# Nanobody substitutions against a polymerase beta nucleotidyltransferase domain

The starting design was a 119-residue nanobody, modelled with all three CDR loops against a polymerase beta nucleotidyltransferase domain-containing protein from Gammaproteobacteria. All structures and binding effects here were model predictions, and experiments might show otherwise.

Target sequence: MDIEEAATIVAKWAEQKKEISKVQFFGSRVKGTHTSESDLDVAIELVSNLDESGGLSIWMRSSDLWTEELNALLPCDVQAEWDDGENTDIINSGLLEARMLVYEKI

Starting nanobody: QVQLVESGGGLVQAGGSLRLSCGASGTIDDFSVMGWYRQASGKQRELVASITSVGHTKYADSVKGRFTISRDNAKNTVYLQMNSLKPEDTAVYYCKAEDFFTDDSAVYWGQGTQVTVSS

A model of the two together, with the target as the first chain:
């Protein structure tokens, strides 16, 4: 599966999640340094109408289920990370190197 | 309300073949993923094979090369061709359908069909 096919699937999935405001891919699959065994790195932003404690609560309840759903939809394993703007060094460095916008809620 | 209906199970000699079918009954939306799980007596239910609506497949290592999953999107039906059957394949086989593209993500299970492979 190429990354554009994955983006189409993930965008359709994310559109149905009221809590998700934006999804981006990053990491080796966006940089083109990946193998067929590489994870797909996915940064998920949550709707800004929630305070930060509400965002954490949503992430803690949903991230395992969302990862299971995405793993079922894609031929590769998904590594999903919460992009809260501040708290994940992996997301910040990965997005600065390379990113691909997949979904953004209007 | 959606019901998944499995067919094609039964008793077969080792080395034989079976084809399982699973169709949805009732009002049906397209499912994003359909697949087969199995549960041998005393064991946990495990994935056997899955297929997305766009045709991407996954297989358990224990069945690769012997089993083939296929899907008819127009009928919301999934098939499992099981060749070179071994006694270890004896289990109840469950159809699963998942829809992650609607407002309320939904998971449906069939009631299961017994596959028994005799030596």
């Amino acid at each position: 599966m190429d990354i554009e096919e994955a983006a189409t699937i993930v965008a359709k999935w994310a559109e149905q999640k009221k809590e998700i405001s934006k999804v981006q891919f990053f990491g080796s699959r966006v940089k083109g340094t990946h193998t067929s065994e590489s994870d797909l790195d996915v940064a998920i932003e949550l709707v800004s109408n929630l305070d930060e404690s509400g965002g954490l609560s949503i992430w803690m309840r949903s991230s395992d289920l969302w990862t299971e759903e995405l793993n079922a939809l894609l031929p590769c394993d998904v590594q999903a990370e919460w992009d809260d703007g501040e708290n994940t060094d992996i997301i910040n460095s990965g997005l600065l190197e390379a990113r691909m916008l997949v979904y953004e809620k209007i | 309300q959606v019901q998944l209906v499995e067919s094609g199970g039964g008793l077969v000699q080792a080395g034989g073949s079976l084809r399982l079918s699973c169709g949805a009954s009732g009002t049906i939306d397209d499912f994003s993923v359909m697949g087969w799980y199995r549960q041998a007596s005393g064991k946990q239910r495990e994935l056997v094979a899955s297929i997305t609506s766009v045709g991407h497949t996954k297989y358990a290592d224990s069945v690769k090369g012997r089993f083939t999953i296929s899907r008819d999107n127009a009928k919301n039906t999934v098939y499992l061709q099981m060749n070179s059957l071994k006694p270890e394949d004896t289990a109840v086989y469950y159809c699963k359908a998942e829809d992650f593209f609607t407002d309320d993500s939904a998971v449906y299970w069939g009631q299961g069909t017994q596959v028994t492979v005799s030596s």

Numbering runs sequentially along each chain and follows no antibody scheme. In CDR1, V33 rested on the target's A72 and L73. In CDR2, T52 met L73, H56 met M1, and K58 lay against P75 while hydrogen-bonding to the backbone of N71 and L74. In CDR3, F100 covered E69 and L73, F101 lay across K12, W13 and L73, and D103 and S105 hydrogen-bonded to Q16 and K17, respectively.

Each round altered the best design so far, called the reference, and was compared with it. Substitutions were always in the binder, and their contact partners in the target.

## CDR3 and CDR2 around the target's L73

Round 1 combined E to Y at position 98 with F to T at position 100. E98 had grazed A72, and F100 had covered E69 and L73. The pair tended to worsen predicted binding, and the variant could not be placed reliably. Threonine may have offered too little nonpolar surface, although the tyrosine could equally have been responsible.

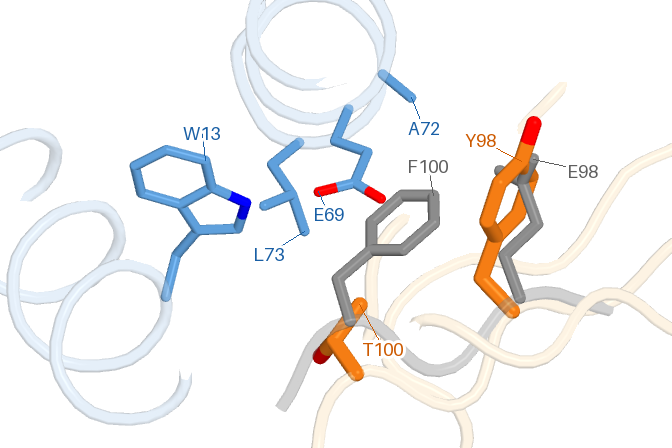
F to T at 100 and E to Y at 98, laid onto the earlier pose, with old side chains gray, new ones orange and target W13, E69, A72 and L73 blue. Dashes in these pictures mark polar contacts in a single prediction; the text counts only contacts that most of the models share.

Round 2 introduced V to Y at position 54, where valine had only brushed I9. The predicted result was an improvement, and the variant became the reference. Y54 lay against M1, I9 and L73 and hydrogen-bonded to the L73 backbone, while H56 traded M1 for P75 and K58 left P75. Tyrosine probably suited the site because its ring reached nonpolar surface beyond valine's range and its hydroxyl could engage the backbone.

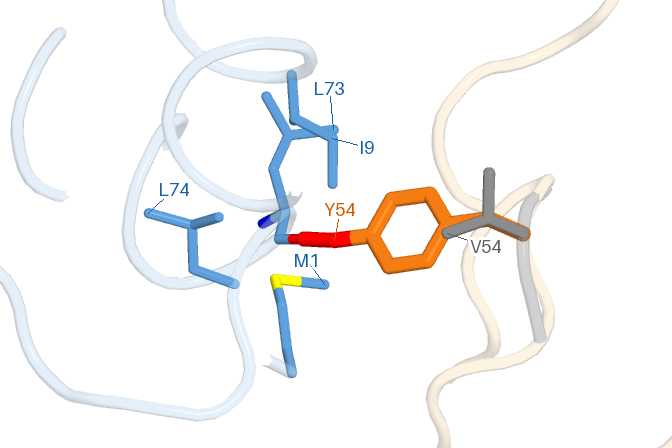
V to Y at 54, with target M1, I9, L73 and L74.

Round 3 paired K to R at position 58 with F to D at position 101. K58 had bonded to the N71 and L74 backbone, and F101 had spanned K12, W13 and L73. When both were introduced, predicted binding declined sharply and the pose became uncertain. A carboxylate would be costly to bury against tryptophan and leucine, but its effect could not be separated from the arginine's.

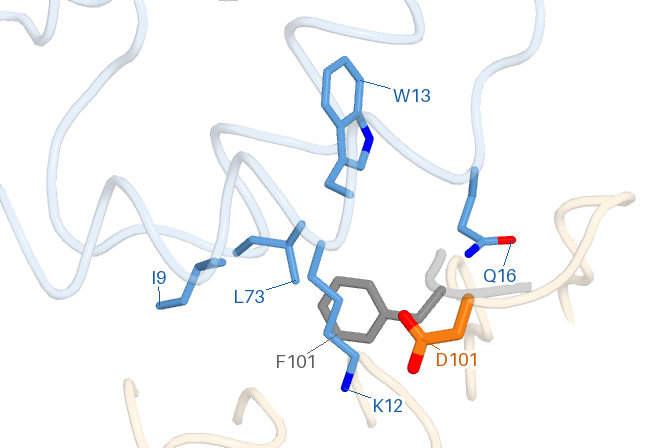
F to D at 101, laid onto the earlier pose, with target I9, K12, W13, Q16 and L73.

Round 4 made Y to D at position 54 and T to S at position 102. Y54 had engaged M1, I9 and L73, whereas T102 had skimmed Q16. With these in place, predicted binding was much weaker, and no dependable pose emerged. Replacing the ring with a short, charged group was the likelier cause, though neither substitution was tried alone.

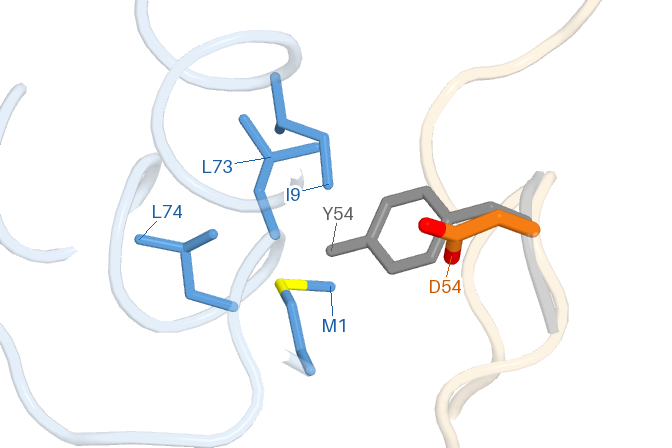
Y to D at 54, laid onto the earlier pose, with target M1, I9, L73 and L74.

## The polar contacts of CDR3 and CDR2

Round 5 brought D to E at position 103 and S to L at position 105. D103 by then only grazed Q16, while S105 hydrogen-bonded to K17 and E69. This combination tended to worsen modelled binding and left the placement unresolved. Leucine has no hydroxyl to offer those charged partners, which may explain the loss, although the longer acid could have contributed.

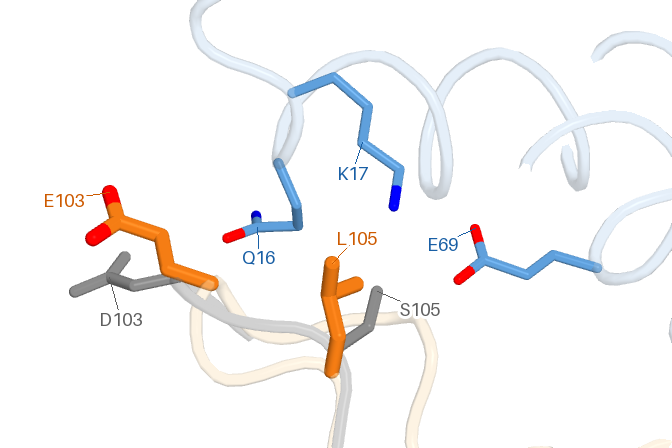
D to E at 103 and S to L at 105, with target Q16, K17 and E69.

Round 6 tested K to I at position 58, the residue bonded to the N71 and L74 backbone. The predicted result was a large loss of binding, with no trustworthy pose. Lysine's amine probably capped carbonyls exposed at the end of the target helix, which isoleucine cannot do.

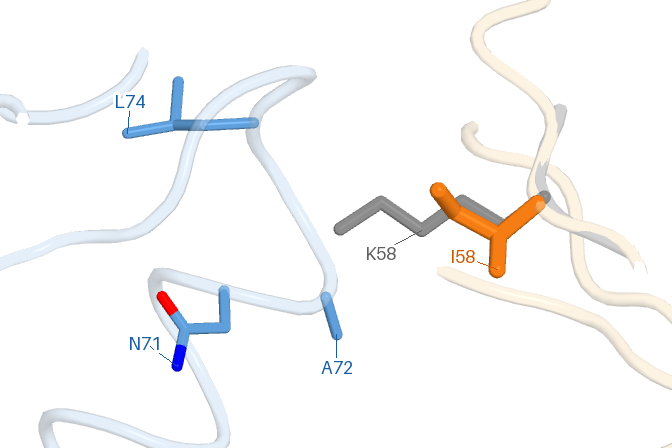
K to I at 58, laid onto the earlier pose, with target N71, A72 and L74.

## The nonpolar surface of the target helices

Round 7 made F to S at position 101, where the ring had lain on K12, W13 and L73. When serine was introduced, predicted binding declined and the binder's position became unclear. This single substitution suggested that the patch needed a sizeable hydrophobic partner.

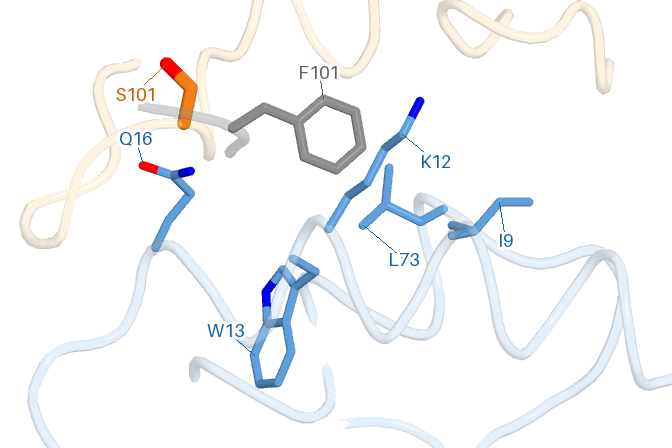
F to S at 101, with target I9, K12, W13, Q16 and L73.

Round 8 placed V to Y at position 33 in CDR1, where valine had rested on A72. With tyrosine there, binding was predicted to be far weaker, and no reliable complex formed in the model. Valine already reached the helix, so a ring probably found too little room.

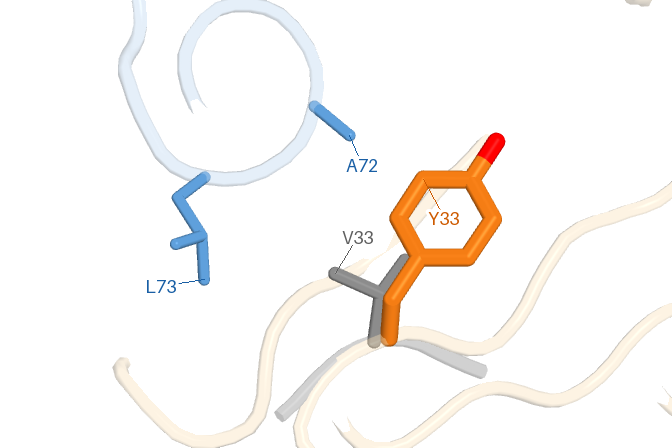
V to Y at 33, with target A72 and L73.

Round 9 considered F to L at position 100, over E69 and L73. It tended to improve predicted binding and was carried forward. L100 kept both partners, and the neighbouring F101 now also reached I9. The smaller, still hydrophobic residue may have let the loop settle closer to the helices.

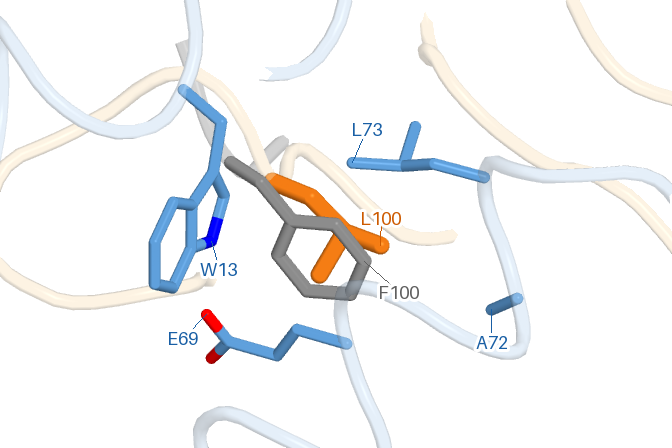
F to L at 100, with target W13, E69, A72 and L73.

## CDR3 along the target's Q16 and K17

Round 10 combined F to K at position 101 with S to R at position 105. F101 had covered I9, K12, W13 and L73, and S105 had bonded to E69. The computed result was a severe loss of binding, without a credible pose. Both substitutions put positive charge near target lysines, and one removed the ring, so either might have been responsible.

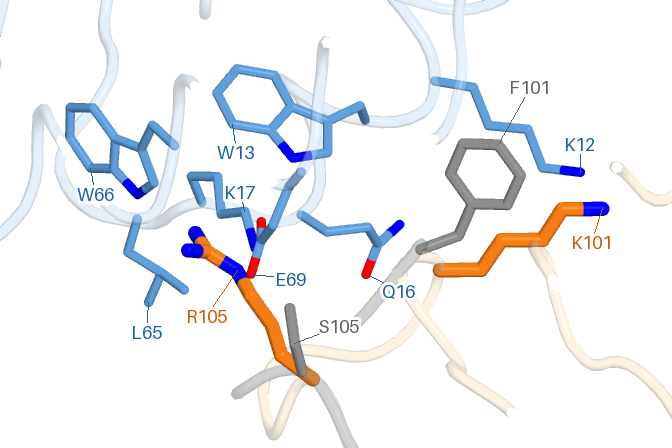
F to K at 101 and S to R at 105, laid onto the earlier pose, with target K12, W13, Q16, K17, L65, W66 and E69.

Round 11 made T to E at position 102, whose backbone had hydrogen-bonded to K17. When glutamate was introduced, predicted binding held roughly steady, and the reference was retained. E102 merely brushed Q16, while D103 lost both its contact with K18 and its closeness to the like-charged E19. Lost contacts and relieved repulsion may have cancelled out.

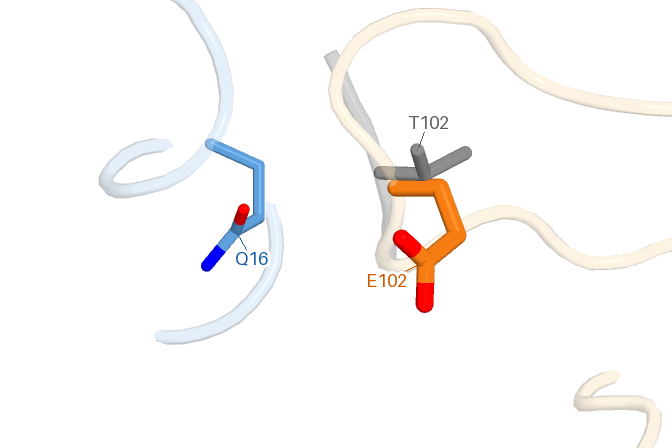
T to E at 102, with target Q16.

Round 12 paired E to M at position 98 with D to T at position 103. E98 had grazed A72, and D103 had lain against K18, close to E19. With both in place, predicted binding was stronger, and this variant became the reference. M98 still only grazed A72, T103 hydrogen-bonded to Q16 through both backbone and side chain, and T102 lost its bond to K17. Exchanging a repelled acid for a neutral hydrogen-bonding residue plausibly helped, but the credit belonged to the pair.

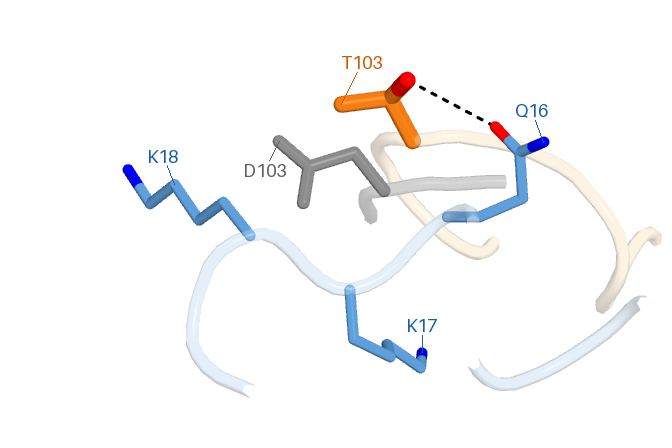
D to T at 103, with target Q16, K17 and K18.

## The body of the CDR3 loop

Round 13 introduced M to I at position 98, at the fringe of A72, and L to I at position 100, over E69 and L73. Together they tended to worsen predicted binding greatly, leaving the pose undetermined. Isoleucine branches next to the backbone and may have distorted the loop at either site.

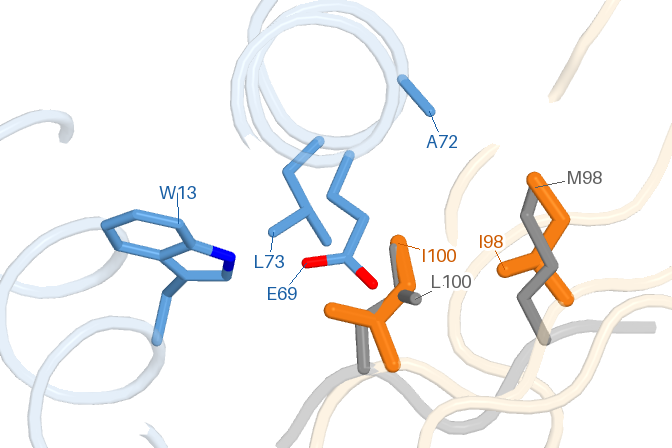
L to I at 100 and M to I at 98, with target W13, E69, A72 and L73.

Round 14 made D to P at position 104, which had no lasting contact with the target. The predicted result was an improvement, and proline was kept. P104 made no steady contact either, but T103 gained a hydrogen bond to the Q16 backbone. Proline may have acted indirectly, by stiffening the loop in a suitable shape.

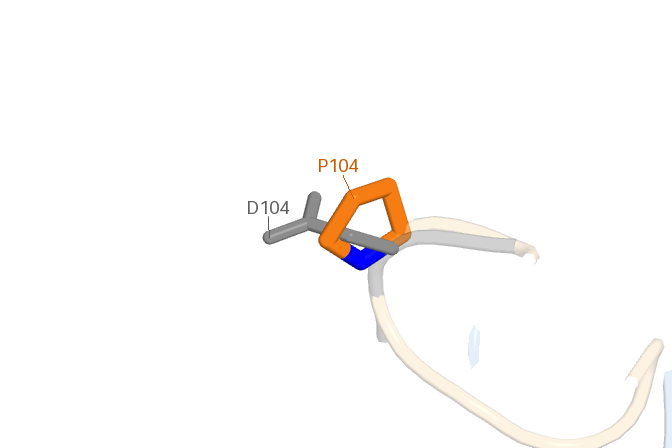
D to P at 104, with no target residue close enough to be drawn.

Round 15 tested F to W at position 101, against I9, K12, W13 and L73. When tryptophan was introduced, predicted binding declined steeply. W101 kept K12, W13 and L73 but lost I9, while Y54 gained contact with L73. These modest shifts did not explain so large a loss, although the bigger ring may have fitted poorly.

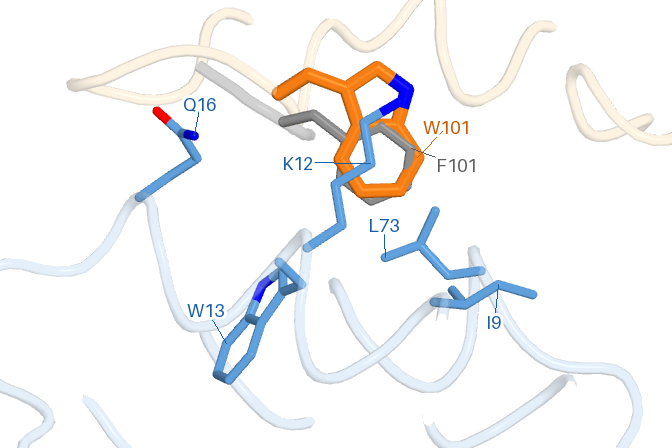
F to W at 101, with target I9, K12, W13, Q16 and L73.

Round 16 combined M to F at position 98, beside A72, with L to I at position 100, on E69 and L73. With these in place, predicted binding was far weaker, and the binder could not be positioned with confidence. I100 was shared with round 13, making its shape a suspect, but it was never tested alone.

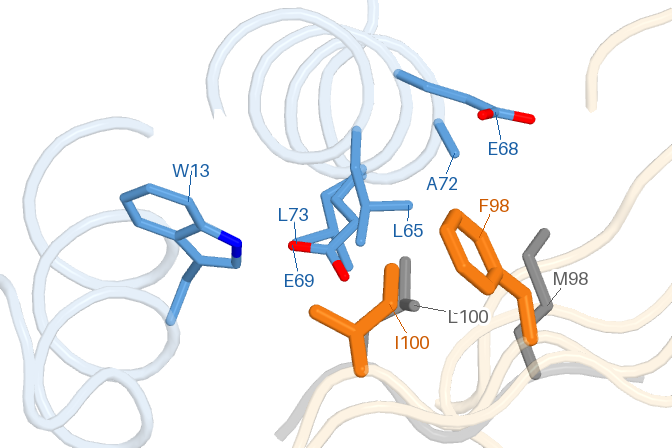
L to I at 100 and M to F at 98, with target W13, L65, E68, E69, A72 and L73.

## The interface as a whole

The best design came from round 14 and carried Y54, M98, L100, T103 and P104. It was predicted to bind far better than the starting nanobody, through a confidently modelled interface.

Final nanobody: QVQLVESGGGLVQAGGSLRLSCGASGTIDDFSVMGWYRQASGKQRELVASITSYGHTKYADSVKGRFTISRDNAKNTVYLQMNSLKPEDTAVYYCKAMDLFTTPSAVYWGQGTQVTVSS

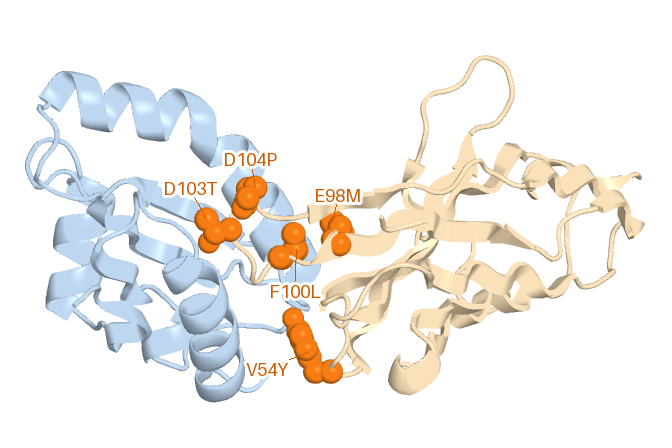
The final complex, with the target pale blue, the binder pale orange and side chains that differ from the start as orange spheres.

The predictions favored closely fitted hydrophobic residues over the target's I9, W13, A72 and L73. In the binder, this meant phenylalanine at 101, leucine at 100, a compact valine at 33, and tyrosine at 54, which also bonded to the L73 backbone. T52 and H56 completed the surface against L73 and P75.

Around that centre, they favored lysine at 58 for the N71 and L74 backbone, and small hydroxyl-bearing residues at 103 for Q16 and at 105 for K17 and E69. The support for 103 and 105, as for methionine at 98, came from paired substitutions. Proline was preferred at 104, and position 102 tolerated glutamate.

The predictions most clearly disfavored tyrosine at 33, isoleucine at 58, and either serine or tryptophan at 101. Less directly, they argued against charge at 54 or 101, an acid at 103, long side chains at 105, and branching next to the backbone at 100.